The target was a DUF4440 domain-containing protein from Algoriphagus, possibly a single domain of it. Its site combined a helix-and-loop stretch, bearing charged and hydrophobic side chains, with the C-terminal strand.

Target: MQNFLIVLSFIFLFQSKPPELEYSLLNQVVGENGIKSIRSEFYSPKDKFRTYGEFSLAFERDILDPTKSFNLDSLFTGQQIRAFEQSLQTEKPKKVKPKMIQAQLSKTGYQLSFPLIQEGKNEEIYGLVFENVMSMESGGVILKLYRKEGKKWTLLHQTYVAIS

Starting antibody Fv: VH: EVQLQQSGPELVKPGASVKISCKASGYNSTIPLMNWVKQSPEKSLEWIGEMNTLFNIITYNQNFKAKATLTVDQSSSTAYMQLKSLTSEDSAVYYCAREDLFGDFLKGQGLSVWGTGTTVTVSS VL: DIQMTQSPASLSASVGATVTITCRTSENIYGRVAWYQQRQGKSPQLLVYAASKLADGVPSRFSGSGSGTQYSLKINSLQSEDVARYYCQHYIKLPFTFGGGTQLEIK

In silico complex, binder last:
């Protein structure tokens, strides 16, 4: 009885909660980039990864320092990497919630994806964000991986995954 | 499919400079990244550097940092490599090379597209 | 810099044979290896990437394998058109480096 009631209460509370982890990451991304305004609709990467493995191949070299490399195997199991790829195919919120974001909302300009939150090895929490800058002078899509460290997120790696 | 057409052979004197061109044509001929590779007469391959036009970042192999200068002219979809102070050790075939694209994405395939090659011969 | 040690430097085999070319790396490159074929007088062409994935149009008699610091290119049912020079290369980070190459001949 008690375990059943606890499980039901947790499920109900989880389903009714706002996406606090996702917005904590979004607000950090906005802050660290000095972004005053973002597009009111989230970027959807759903159709950009068509086959298993493309995600891993796109994530190797740091875009701003290509002498650095990053390998997801150090942080995630193969099953967890597949979970990231599968979550790219799921429906995500389409609109940024104005009350939860520390930026002005606009119809144009800098665009973020709804973050993918995933557990890695050793129960660390990671967040994956796509930044669509294709409407800017040097356009493209940047993929960023963060690790949650207390109340803040640490950027571990970024790579260019699309070109305008 | 993108194709990379390079300039023709160069026969030059020691101490001279040469500027090799690499013209991108075909689908998505914009040049976001371009790599250059030297092939010695002994057929060894050596990476020279990469030009990233998206962030204006040039990364050189340490051995070529004083030798090579990489540039891109996007209006003509042409990448350039200038080699200066040529010696007989610079006699080689030089290639431009880059990744192909999968739709809008980089395929992560290493150097999947290679130029036609430019032979440089430095003679006394 | 990551060193790529390719062997053998030259290789001679009969038509129909199976041959294997190997690359050892000075550090783990997590499968980010490419293999190139260069026929006499031509530019290199990509055969294999990500250790084991065939580039478009490459015959299935070519295969790649390996992990960590050791990788291989295998050619089954060797044909006369396979006479070429073969190179491995890592692409995990800059600077890129190449193996010394393997000259393949038909005996």
């Amino acid at each position: 009885m008690q375990n059943f009631l606890i499980v039901l209460s947790f499920i109900f509370l989880f389903q009714s909660k706002p996406p606090e982890l996702e917005y904590s990451l979004l607000n950090q991304v906005v802050g660290e980039n000095g972004i005053k305004s973002i597009r009111s609709e989230f970027y959807s990467p759903k159709d950009k990864f068509r086959t298993y493995g493309e995600f891993s191949l796109a994530f190797e070299r740091d875009i701003l320092d290509p002498t650095k490399s990053f390998n997801l195997d150090s942080l995630f199991t193969g099953q967890q990497i597949r979970a990231f790829e599968q979550s790219l195919q799921t429906e995500k919120p389409k609109k940024v919630k104005p009350k939860m974001i520390q930026a002005q909302l606009s119809k144009t300009g800098y665009q973020l994806s709804f973050p993918l939150i995933q557990e890695g090895k050793n129960e660390e929490i990671y967040g994956l964000v796509f930044e669509n800058v294709m409407s800017m002078e040097s356009g493209g899509v940047i993929l960023k991986l963060y690790r949650k460290e207390g109340k803040k997120w640490t950027l571990l790696h970024q790579t260019y995954v699309a070109i305008s | 499919e993108v194709q990379l057409q390079q300039s023709g052979p160069e026969l030059v004197k020691p101490g001279a400079s040469v500027k090799i061109s690499c013209k991108a044509s075909g689908y998505n001929s914009t040049i976001p990244l371009m790599n250059w590779v030297k092939q010695s007469p002994e057929k060894s391959l050596e990476w020279i550097g990469e030009m990233n036009t998206l962030f204006n970042i040039i990364t050189y192999n340490q051995n070529f940092k004083a030798k090579a200068t990489l540039t891109v002219d996007q209006s003509s979809s042409t990448a350039y490599m200038q080699l200066k102070s040529l010696t007989s050790e610079d006699s080689a075939v030089y290639y431009c090379a880059r990744e192909d694209l999968f739709g809008d994405f980089l395929k992560g395939q290493g150097l999947s597209v290679w130029g036609t090659g430019t032979t440089v011969t430095v003679s006394s | 810099d990551i060193q790529m040690t390719q062997s053998p430097a030259s290789l001679s085999a009969s038509v129909g044979a199976t041959v294997t070319i190997t690359c050892r790396t000075s550090e783990n490159i997590y499968g980010r290896v490419a293999w190139y074929q260069q026929r006499q007088g031509k530019s290199p062409q990509l055969l294999v990437y990500a250790a084991s994935k065939l580039a478009d149009g490459v015959p299935s008699r070519f295969s790649g394998s390996g992990s960590g610091t050791q990788y291989s290119l295998k050619i089954n049912s060797l044909q006369s058109e396979d006479v070429a020079r073969y190179y491995c290369q890592h692409y995990i980070k800059l600077p890129f480096t190449f193996g010394g190459g393997t000259q393949l001949e038909i005996k």

All structures and binding effects described here were computed, not measured. Heavy- and light-chain residues carry the prefixes H: and L: and are numbered sequentially along each chain; target residues have no prefix.

The first variant carried H:Leu101Ile in CDR-H3, where leucine grazed Ile163. Predicted binding was about unchanged, and the starting design was kept. Isoleucine packed against Ile163, but H:Asp104 lost its backbone hydrogen bond there, perhaps cancelling the gain.

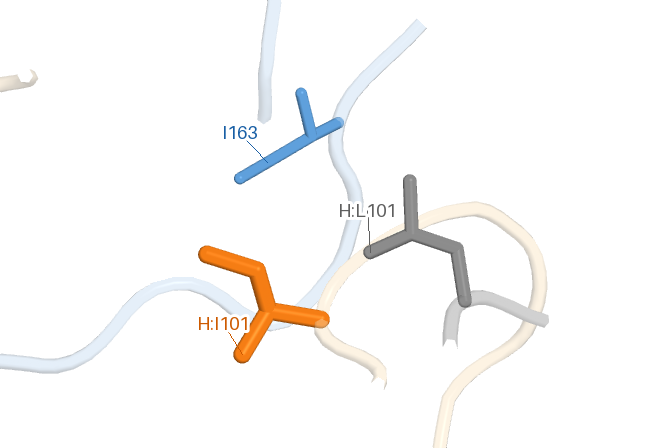
H:Leu101Ile beside Ile163, with the old side chain gray, the new one orange and target residues blue. Only one of the repeated predictions is pictured each time, with dashes for its possible hydrogen bonds; the discussion ignores those that don't recur across predictions.

H:Leu54Phe replaced a CDR-H2 leucine that lay against Tyr160 and Ile163. It was predicted to improve binding and was carried forward. Phenylalanine kept Tyr160 and reached Gly139, while H:Leu101 packed on Ile163. The broad ring probably covered this surface better, although L:Arg32 lost its salt bridge to Glu60.

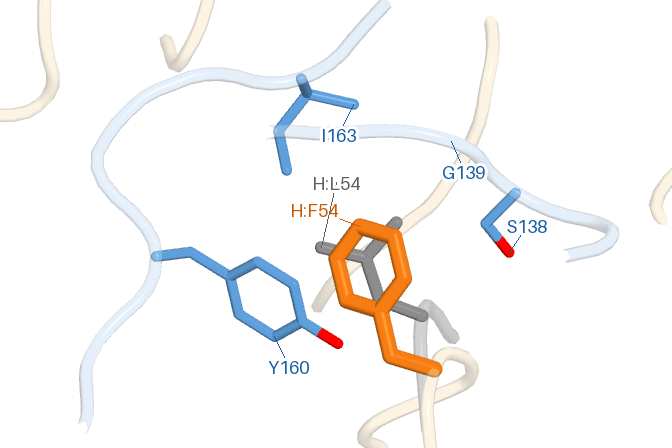
H:Leu54Phe with Gly139, Tyr160 and Ile163.

In CDR-L3, L:Lys93Arg changed a lysine resting on Thr67, Lys68 and Ser69. The mutation was predicted to impair binding and was dropped. Arginine touched the same residues; elsewhere, salt bridges formed to Glu60 and Arg61, and H:Leu106 left Tyr160. These contacts did not readily explain the result.

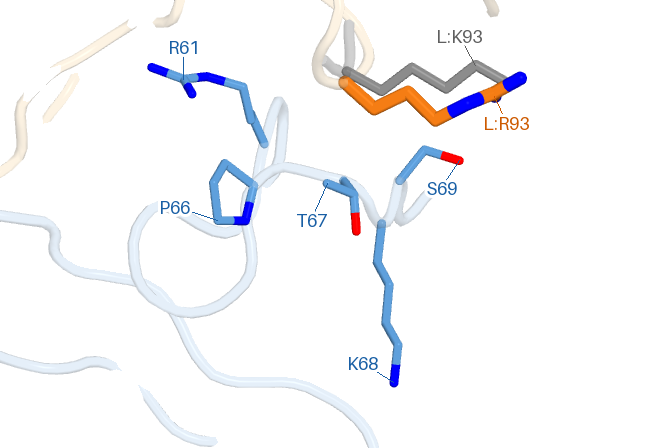
L:Lys93Arg with Thr67, Lys68 and Ser69.

The next variant combined H:Asn52Asp, H:Phe105Glu and H:Leu106Phe. The asparagine had skimmed Ile63 and Tyr160, and the phenylalanine had covered Lys48, Phe49, Val161 and Ala162. The leucine had met Tyr160 and Val161, with a backbone hydrogen bond to the latter.

Together the mutations were predicted to improve binding, giving a new best design so far. H:Asp52 hydrogen-bonded to Tyr160, H:Glu105 formed a salt bridge with Arg50, and H:Phe106 packed on Phe49, Ala58 and Val161. Each pairing made chemical sense, but none could be credited alone.

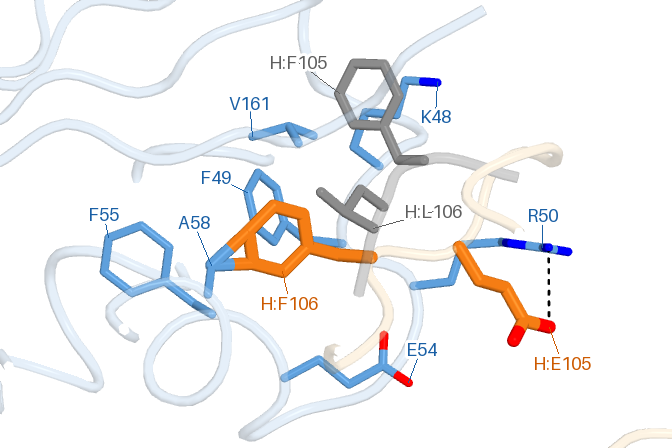
H:Leu106Phe and H:Phe105Glu with Phe49, Arg50, Ala58 and Val161.

L:Leu94Val shortened a CDR-L3 residue that packed on Arg61 and Pro66 and shared a backbone hydrogen bond with Pro66. This was predicted to impair binding severely and was discarded. No reliable complex emerged. Valine, branching close to the backbone, may have lacked the reach or disturbed the loop's shape.

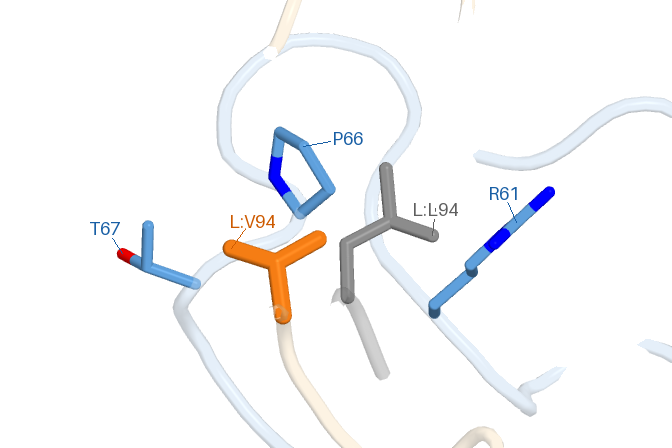
L:Leu94Val with Arg61, Pro66 and Thr67.

H:Leu101Phe enlarged a side chain that by then touched Ala162 and Ile163. Predicted binding hardly moved, so leucine stayed. The ring kept only Ile163. Along with the isoleucine variant, this suggested a position that accepted several hydrophobic shapes.

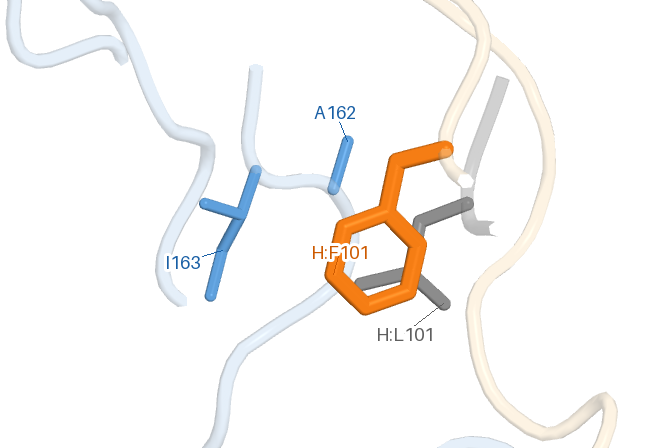
H:Leu101Phe with Ala162 and Ile163.

H:Asp52Asn, H:Ile57Pro and L:Tyr30Gly came together, altering residues that hydrogen-bonded to Tyr160, packed on Leu64 and lay against Asn71, respectively. A large impairment of binding was predicted, and the set was rejected. The variant could not be placed confidently on the target. Proline restricts a backbone and glycine loosens it, so altered loops were one possible cause.

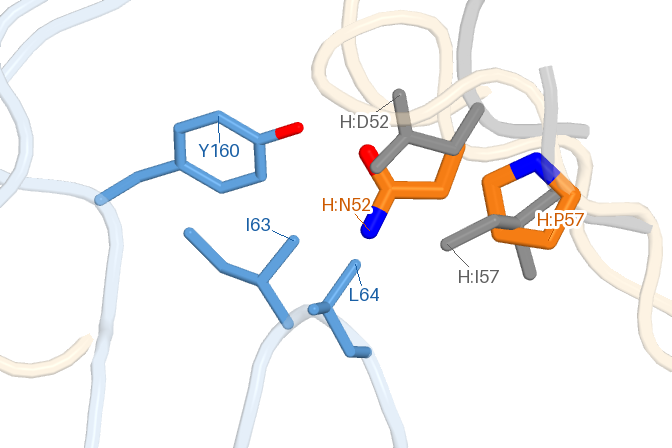
H:Ile57Pro and H:Asp52Asn with Ile63, Leu64 and Tyr160.

Another variant joined H:Phe54Tyr, H:Glu105Ile and L:Tyr30Val. The phenylalanine had contacted Val133, Ser135 and Gly139, the glutamate had paired with Arg50, and the tyrosine had touched Asn71. Binding was predicted to stay much the same, and nothing was adopted. H:Tyr54 only brushed Val133, Ile142 and Tyr160, H:Ile105 grazed Lys48, and L:Val30 still met Asn71. The Arg50 salt bridge thus appeared dispensable, at least in this combination.

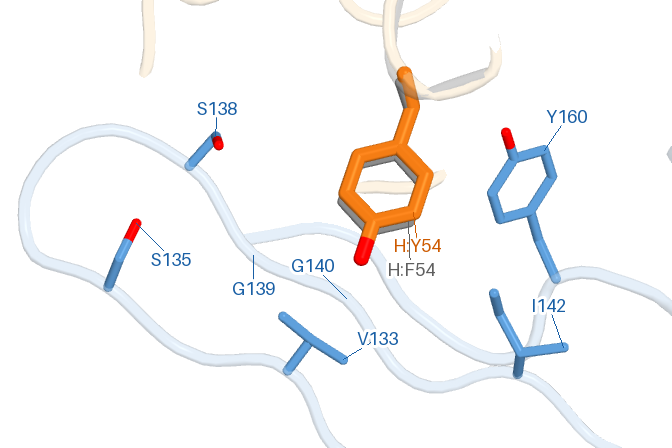
H:Phe54Tyr with Val133, Ser135, Gly139, Ile142 and Tyr160.

H:Thr59Tyr, H:Gln109Ile and L:Tyr30Ser followed. The threonine had rested on Pro66, the glutamine had hydrogen-bonded with Glu60 and Arg61, and the tyrosine had packed on Asn71. The combination was predicted to impair binding greatly and was set aside. H:Tyr59 kept Pro66 and bonded to the Ile63 backbone, but H:Ile109 made no lasting contact and L:Ser30 merely skimmed Leu57. H:Ile57 also left Leu64. Losing a polar partner for charged target residues may have contributed, though no mutation was isolated.

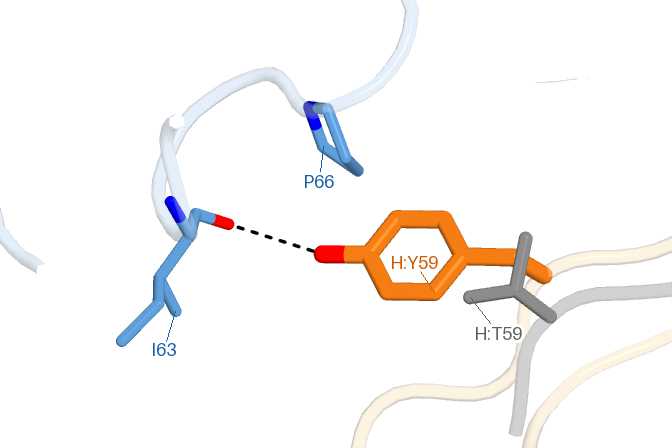
H:Thr59Tyr with Ile63 and Pro66.

L:Ile92Val trimmed a CDR-L3 side chain lying against Ser69. It made little difference to predicted binding, and isoleucine was retained. Valine still reached Ser69, so the extra carbon probably added little.

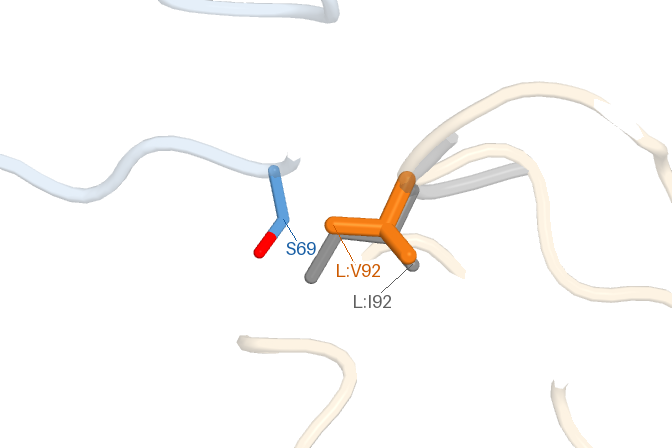
L:Ile92Val beside Ser69.

H:Phe54Gln, L:Tyr91Phe and L:Lys93Arg were then combined. The original residues had touched, in turn, Val133, Ser135 and Gly139; Glu60; and Thr67 and Ser69. The variant was predicted to impair binding sharply and was not kept. Its pose remained uncertain. Polar glutamine may have been a poor substitute for a ring beside Val133, but the arginine had already been unfavorable alone.

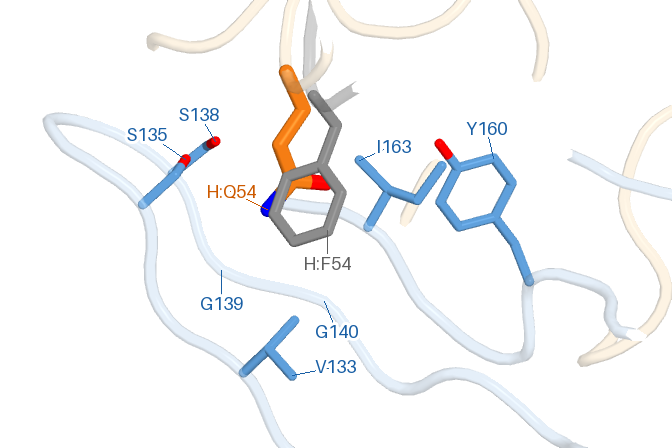
H:Phe54Gln with Val133, Ser135, Gly139 and Tyr160.

H:Gly108Lys added a side chain in CDR-H3, where glycine made only glancing contact with Glu60. It was predicted to improve binding, and this became the best design so far. Lysine formed a salt bridge with Glu60 and hydrogen-bonded to Thr159 and the backbones of Ala58 and Tyr160. Its long, positively charged side chain probably suited this cluster of oxygen atoms, bridging the helix-and-loop stretch and the strand.

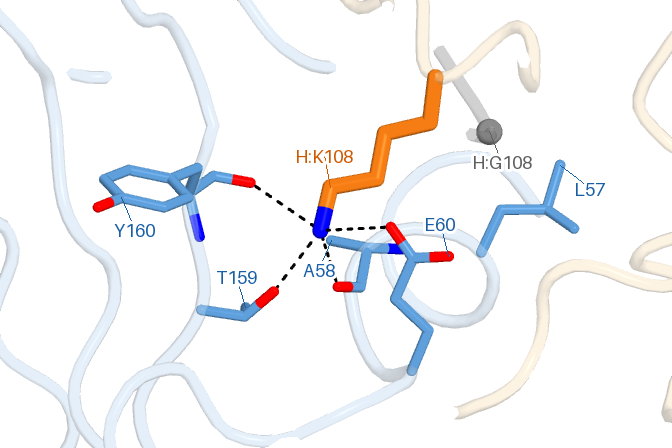
H:Gly108Lys with Ala58, Glu60, Thr159 and Tyr160.

H:Lys108His exchanged that bridging lysine for a shorter, mostly neutral ring. The change was predicted to impair binding heavily, so lysine remained. Histidine still packed on Glu60 but lost the salt bridge and hydrogen bonds, while H:Gly103 lost its bond to Lys48. The missing polar network plausibly contributed.

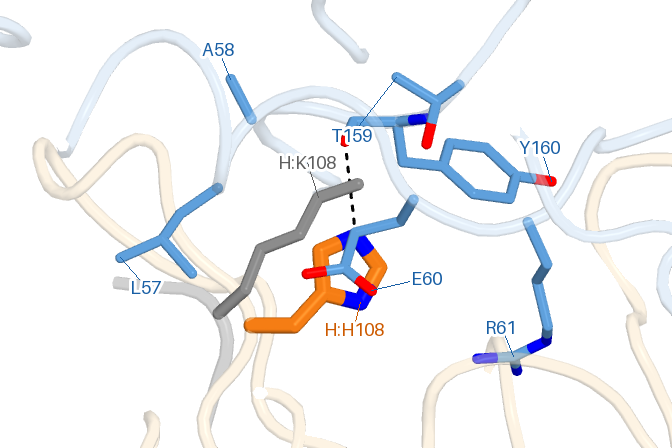
H:Lys108His with Ala58, Glu60, Thr159 and Tyr160.

H:Pro32Val, H:Asp100Glu and H:Lys108Tyr changed a proline packed on Ile163, an aspartate with no persistent contact, and the same lysine. Predicted binding was roughly level, and the mutations were not taken up. Valine kept Ile163, while neither glutamate nor tyrosine engaged the target steadily. New hydrogen bonds from H:Gln109 to Leu57 and Glu60, and from H:Thr30 to Glu137, may have compensated. Losing the lysine's network was therefore not always costly, and could not fully explain the histidine result.

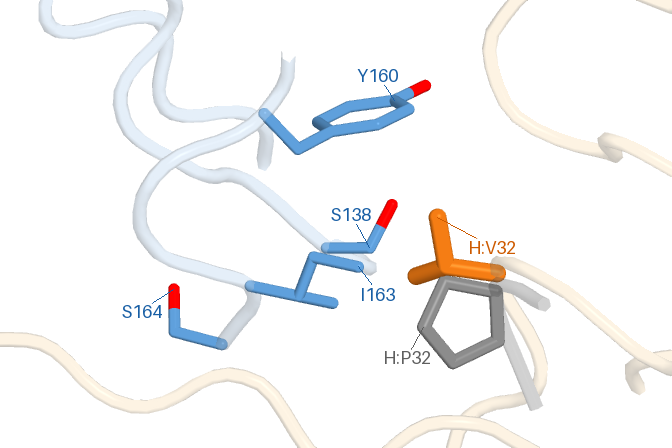
H:Pro32Val with Ser138, Tyr160, Ile163 and Ser164.

H:Pro32Tyr was tried with the reversions H:Phe54Leu and H:Phe106Leu. The proline had contacted Ile163, and H:Phe54 had contacted Val133 and Tyr160. H:Phe106 had packed on Phe49, Leu57 and Ala58, with a backbone hydrogen bond to Lys48. This set was predicted to impair binding strongly and was dropped. No dependable pose was found. Reduced aromatic packing or crowding by tyrosine could have been responsible.

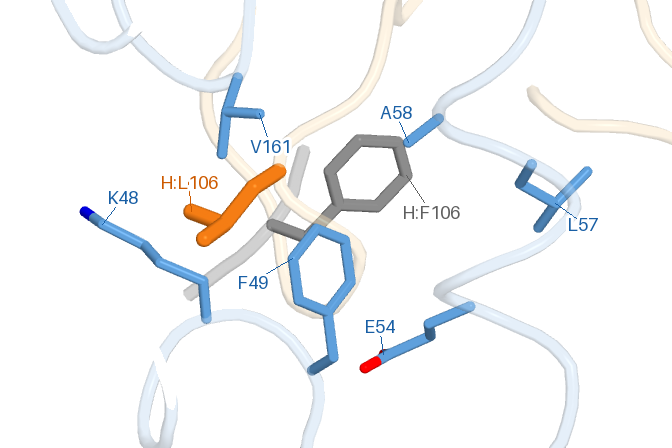
H:Phe106Leu with Lys48, Phe49, Leu57 and Ala58.

The best design overall carried H:Asn52Asp, H:Leu54Phe, H:Phe105Glu, H:Leu106Phe and H:Gly108Lys. It was predicted to bind far better than the starting design, with moderate confidence in the modelled interface.

Final design: VH: EVQLQQSGPELVKPGASVKISCKASGYNSTIPLMNWVKQSPEKSLEWIGEMDTFFNIITYNQNFKAKATLTVDQSSSTAYMQLKSLTSEDSAVYYCAREDLFGDEFKKQGLSVWGTGTTVTVSS VL: DIQMTQSPASLSASVGATVTITCRTSENIYGRVAWYQQRQGKSPQLLVYAASKLADGVPSRFSGSGSGTQYSLKINSLQSEDVARYYCQHYIKLPFTFGGGTQLEIK

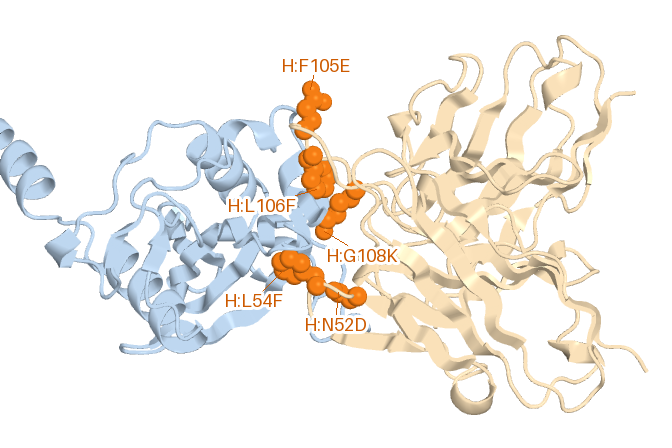
The final complex, with the target pale blue, the binder pale orange and side chains differing from the start as orange spheres.

The predictions favored a binder that covered the target's hydrophobic patches and supplied polar partners between them. The clearest support, from single mutations, was for phenylalanine at H:54 against Val133 and Tyr160, lysine at H:108 beside Glu60, and leucine at L:94 against Arg61 and Pro66. H:Asp52 at Tyr160 and H:Phe106 on Phe49, Leu57 and Ala58 were favored only as part of a group. H:Phe55 and H:Ile57 covered Leu64, and H:Glu50 paired with Arg61.

H:101 accepted varied hydrophobic side chains at Ile163, L:92 accepted valine, and the H:105 salt bridge seemed optional. The predictions argued against valine at L:94, histidine at H:108 and arginine at L:93. Less certainly, since these came in combinations, they also discouraged proline at H:57, glutamine at H:54, tyrosine at H:32, isoleucine at H:109 and very small residues at L:30.